# Designing a nanobody against a DUF2917 family protein

The target is a DUF2917 family protein from Seleniivibrio.

Target sequence: MTTKQELRLKRFQTKGFEDARSISIYCTEGSLWVTAGNSLGDRVVYAGKEIHIIASGKVVVEALADSVSFVTVMADMPQPHAKTADNN

Starting nanobody, numbered sequentially like the target: QVQLVESGGGSVQAGGSLRLSCVASGDTAFINLMGWFRQAPGKEREGVAALTTFGGSTYYADSVKGRFTVSLDNAKNTVYLQMNSLKPEDTALYYCAASYWVSSDVFEPEEYDYWGQGTQVTVSA

Every structure and change in binding described here is a computer prediction, not a laboratory measurement.

## 1. What does S103T do in CDR3?

The nanobody's S103 only grazes target residues E50 and I51, and S103T adds a methyl group to it. The mutant is predicted to impair binding, so the starting design remains the parent, the best design so far. The model cannot place the mutant reliably, and the light original contacts do not explain why.

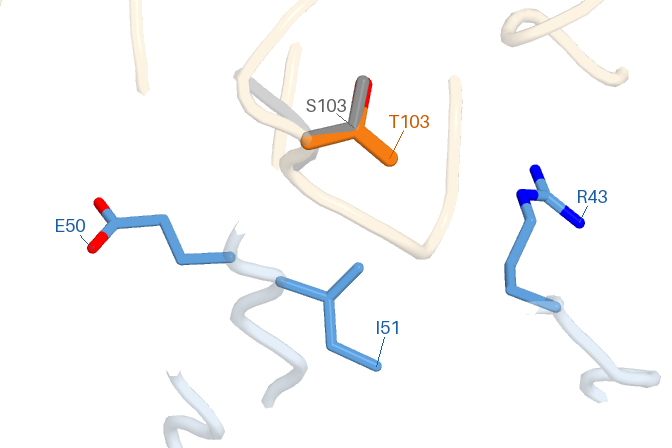
S103T near target R43, E50 and I51, with the old side chain in gray, the new one in orange and target residues in blue. In every panel, a dashed line is a polar contact in that particular model; the discussion ignores those that don't recur across predictions.

## 2. Can two acidic residues trade lengths?

E111D shortens one CDR3 acid and D113E lengthens another. Both original residues form salt bridges with target R43, and E111 also hydrogen-bonds to it through the backbone. The predicted effect is strongly negative, with no dependable binding mode. Since the charges are unchanged, reach may matter, though either substitution could be responsible.

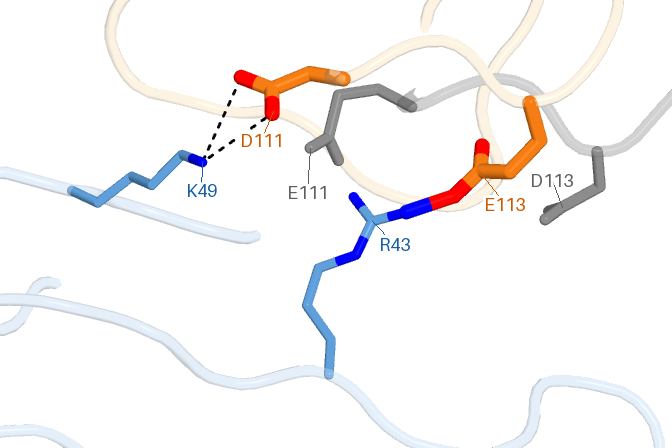
E111D and D113E with target R43 and K49.

## 3. How does methionine fare at position 32?

N32M replaces a CDR1 asparagine that hydrogen-bonds to target H52, including its backbone, and rests against target I54. This mutant scores far below the parent, and its placement is uncertain. Methionine is longer and lacks the amide, so it probably cannot reproduce those bonds.

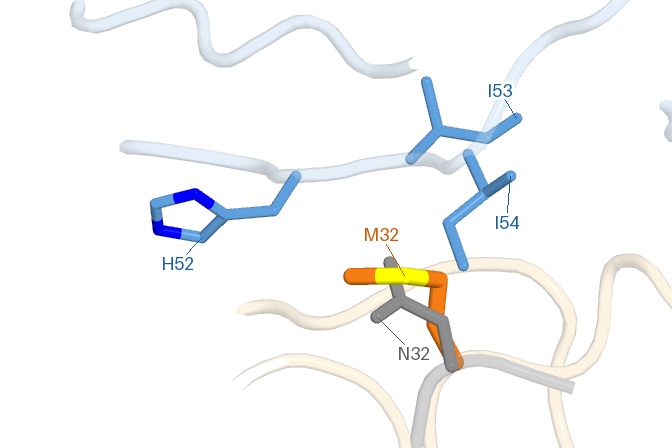
N32M beside target H52, I53 and I54.

## 4. What happens with S99T and E111R?

S99T enlarges a CDR3 serine that brushes target R43, while E111R reverses the charge of one of that arginine's salt-bridge partners. Together they are expected to reduce affinity sharply. No convincing complex emerges. Repulsion between the arginines is a plausible cause, but S99T may contribute.

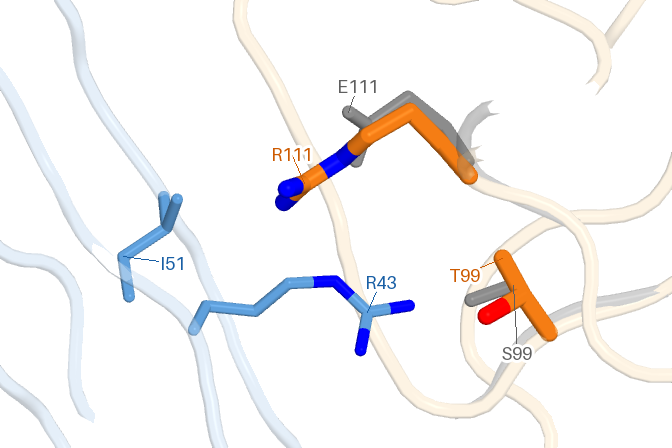
E111R and S99T laid onto the parent's pose, with target R43 and I51.

## 5. How do larger side chains fit at 102 and 103?

V102I alters a nanobody residue whose backbone hydrogen-bonds to that of target H52. S103Q lengthens its neighbor, which lightly touches target E50 and I51. The pair scores below the parent and has no reliable pose. Extra bulk may hinder the close approach that backbone pairing needs, although the two effects cannot be separated.

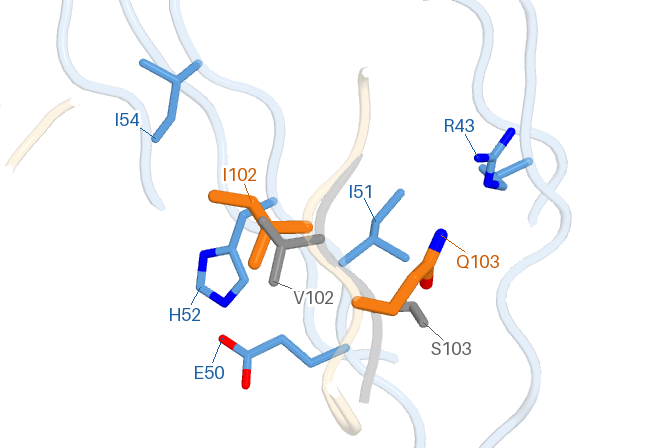
V102I and S103Q with target R43, E50, I51, H52 and I54.

## 6. What about a smaller side chain at 102?

V102A trims the same valine, the backbone partner of target H52, to a methyl group. This substitution is predicted to improve binding, and the mutant becomes the parent.

The bond to H52 survives. The nanobody's F30 gains contact with target I54, while its S104 loses a backbone-to-backbone bond with target E50. Because position 102 binds through its main chain, a small side chain may simply let the loop settle more comfortably.

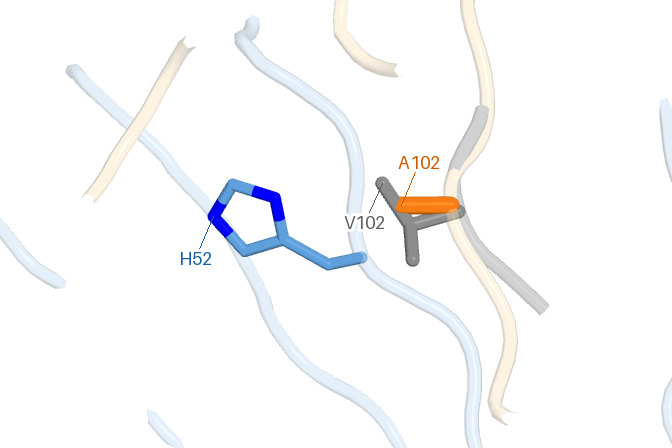
V102A beside target H52.

## 7. What do F54S and D105E change?

In CDR2, F54S removes a ring that lies against target S22, H52, I54 and M74. In CDR3, D105E lengthens an acid paired with target K49. The predicted effect is negative.

E105 keeps the salt bridge, but S54 only skims H52 and I54, and the nanobody's F30 loses contact with target I54 and S56. Losing the ring's broad nonpolar surface is the likelier cause, though it is not tested alone.

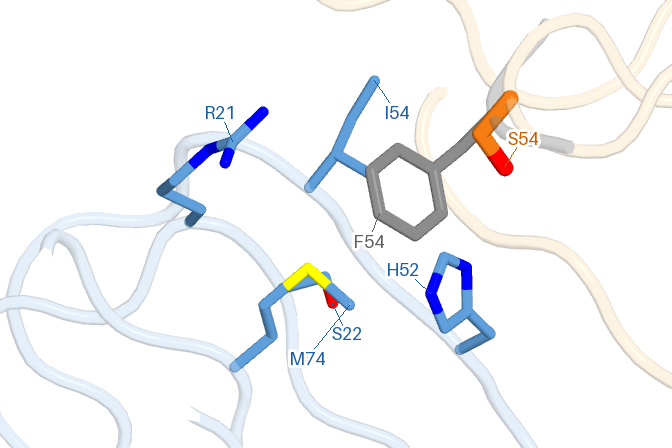
F54S with target R21, S22, H52, I54 and M74.

## 8. What comes of pairing F30L with T52I?

F30L changes a CDR1 ring that sits against target L40, I54, A55 and S56. T52I changes a CDR2 residue with no consistent target contact. The mutant scores above the parent, and both substitutions carry forward.

L30 keeps those contacts except A55, so this largely nonpolar patch does not seem to require an aromatic ring. The nanobody's I52 also stays off the target. It might support its own loop, but the contacts do not reveal which substitution helps.

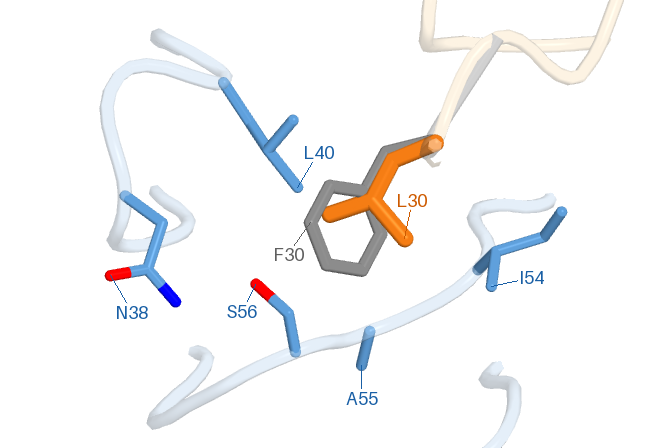
F30L with target N38, L40, I54, A55 and S56.

## 9. How do branched side chains fare at 32 and 102?

N32I replaces the asparagine that bonds to target H52 and touches I54, while A102V restores valine at H52's backbone partner. The combination is predicted to impair binding severely, and no trustworthy pose is found. It reverses a favorable substitution and, like N32M, removes the amide, so both changes probably cost something.

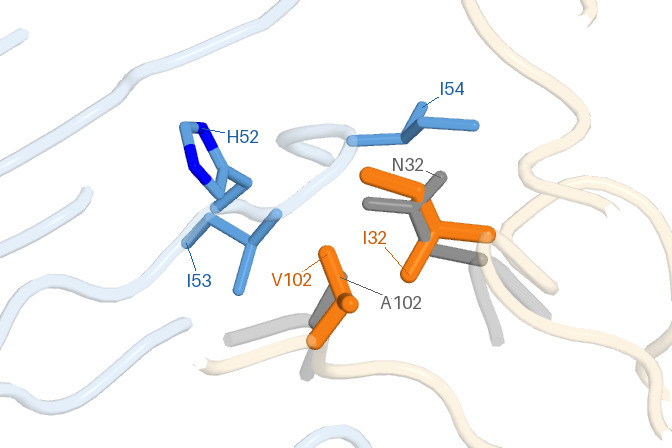
N32I and A102V with target H52, I53 and I54.

## 10. What do tyrosine at 54 and lysine at 103 do?

F54Y adds a hydroxyl to the nanobody ring covering target S22, H52, I54 and M74. S103K puts a long, positive side chain where serine grazes target E50 and I51. Expected affinity falls steeply, and the model settles on no clear arrangement. The hydroxyl could be awkward to bury, or the lysine poorly suited to a surface bearing R43 and K49; this mutant cannot say which.

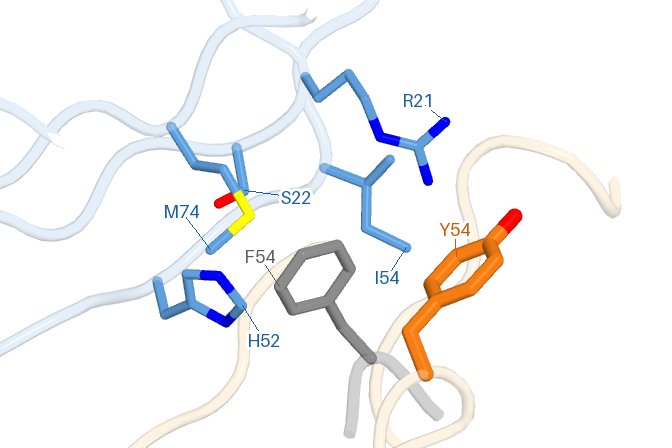
F54Y laid onto the parent's pose, with target R21, S22, H52, I54 and M74.

## 11. How do S103T and E111D behave together?

Both substitutions return on the current parent. Here S103 still brushes target E50 and I51, while E111 has a backbone hydrogen bond to target R43 but no salt bridge. The pair is expected to enhance affinity and becomes the new parent.

D111 keeps that hydrogen bond and gains a salt bridge with target K49, while T103 remains a light contact. In the nanobody, S104 regains backbone pairing with target E50 and A102 now presses against target H52, although L30 loses target I54 and S56.

CDR3 seems to sit more snugly. Both substitutions appeared in lower-scoring mutants earlier, so their value probably depends on the surrounding sequence, including aspartate remaining at 113.

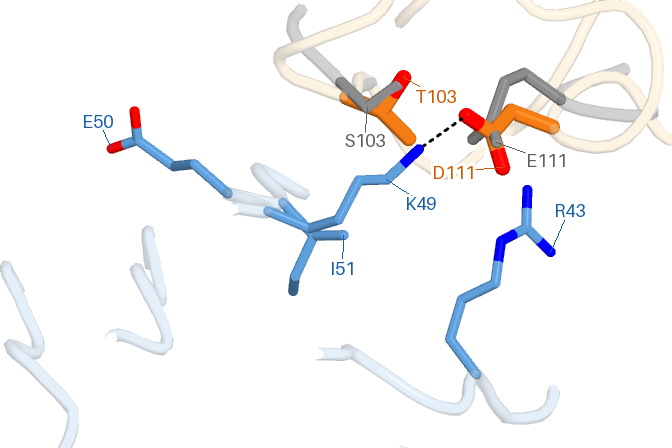
E111D and S103T with target R43, K49, E50 and I51.

## 12. Does the methyl group of T53 matter?

T53S removes a methyl from a CDR2 residue that just reaches target I54. Predicted binding is essentially unchanged, and the parent stays. Serine makes the same faint contact, suggesting that the methyl contributes little.

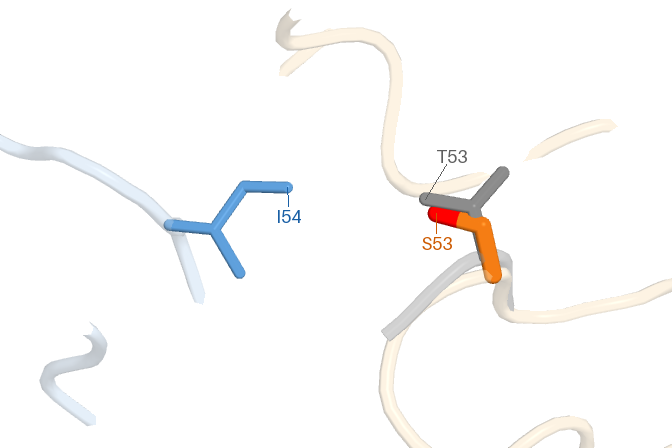
T53S beside target I54.

## 13. What if G55S accompanies T53S?

This mutant combines T53S, at the edge of target I54, with G55S, at a CDR2 glycine that makes no lasting target contact. It scores level with the parent and is not kept. S53 still grazes I54, S55 stays clear, and the nanobody's L30 picks up target A55. These peripheral positions appear to tolerate small polar residues.

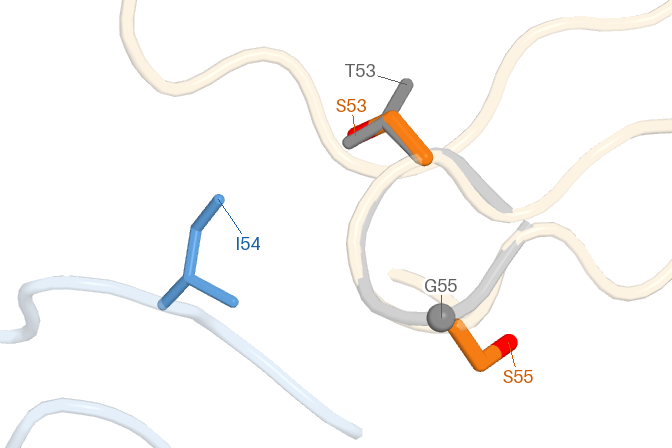
T53S and G55S with target I54.

## 14. What if M34V accompanies T53S?

M34V shortens a CDR1 residue with no regular target contact, while T53S again trims the residue bordering target I54. The predicted effect is neutral, so the parent is retained. Neither new residue touches the target consistently, and L30 again reaches target A55. Both positions probably lie too far from the main contacts to matter much.

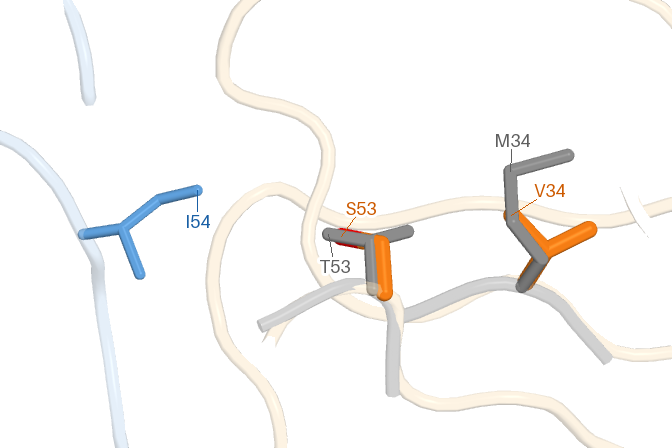
T53S and M34V with target I54.

## 15. What do L30I and S99N bring?

L30I shifts the branch point of the CDR1 leucine touching target L40. S99N enlarges a CDR3 serine that, in this parent, hydrogen-bonds to target R43. The mutant scores far below the parent and cannot be positioned with confidence. Asparagine may crowd R43, or isoleucine may fit poorly against L40. Both mutants that enlarge S99 fare badly, but each carries another substitution.

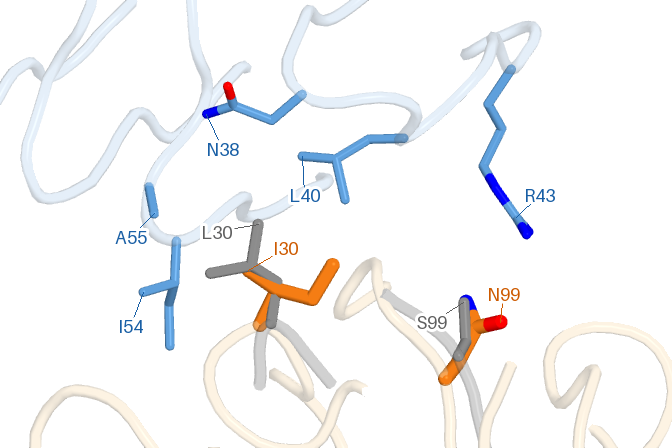
L30I and S99N with target N38, L40, R43, I54 and A55.

## 16. Can glutamine stand in for N32?

N32Q keeps the nanobody amide that bonds to target H52 and lies against I54, but extends it by one carbon. This is predicted to impair binding substantially.

Q32 still bonds to H52 and touches I54, yet loses the bond to H52's backbone. The nanobody's L30 regains target I54, but its F54 loses target S22 and M74, and A102 no longer presses on H52. With the methionine and isoleucine results, this suggests that position 32 needs both an amide and asparagine's short reach.

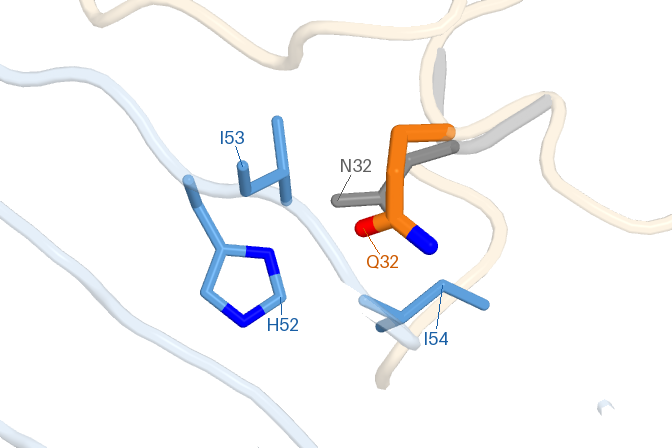
N32Q beside target H52, I53 and I54.

## What does this target want from a binder?

The best design is mutant 11, which carries F30L, T52I, V102A, S103T and E111D. It scores far above the starting nanobody, with a confidently predicted interface.

Final sequence: QVQLVESGGGSVQAGGSLRLSCVASGDTALINLMGWFRQAPGKEREGVAALITFGGSTYYADSVKGRFTVSLDNAKNTVYLQMNSLKPEDTALYYCAASYWATSDVFEPEDYDYWGQGTQVTVSA

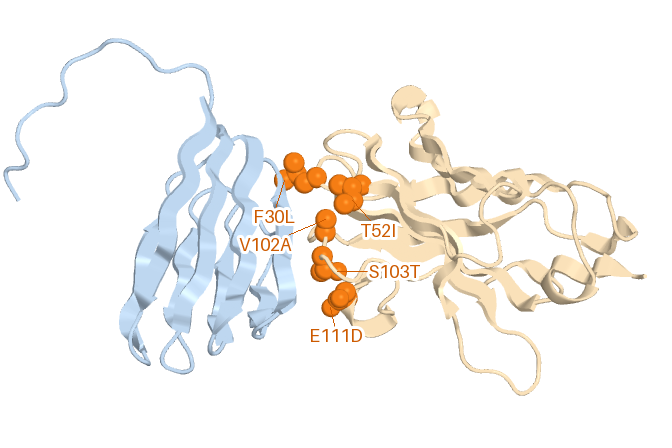
The final complex, with the target in pale blue, the nanobody in pale orange and side chains that differ from the start as orange spheres.

The predictions favor a CDR3 that pairs with the target's strand at E50 and H52, through the backbones of S104 and a small residue, alanine, at 102. Beside them, the nanobody's W101 spreads over target V34, A36, L40 to R43, I51 and I53. It looks like the central anchor, though it is never substituted. Nanobody Y100 and L30 add nonpolar contact with target L40.

Elsewhere, the favored binder keeps asparagine at 32 for target H52 and phenylalanine at 54 for the patch around target S22, H52, I54 and M74. It meets target K49 and R43 with aspartates at 111 and 113, and hydrogen-bonds to R43 through a compact serine at 99. Nanobody positions 34, 53 and 55 tolerate the modest changes tried.

The clearest thing to avoid is replacing N32. On weaker evidence from paired substitutions, the predictions also disfavor changing F54, enlarging S99, lengthening D113, and putting long side chains at 103 or a positive charge at 111.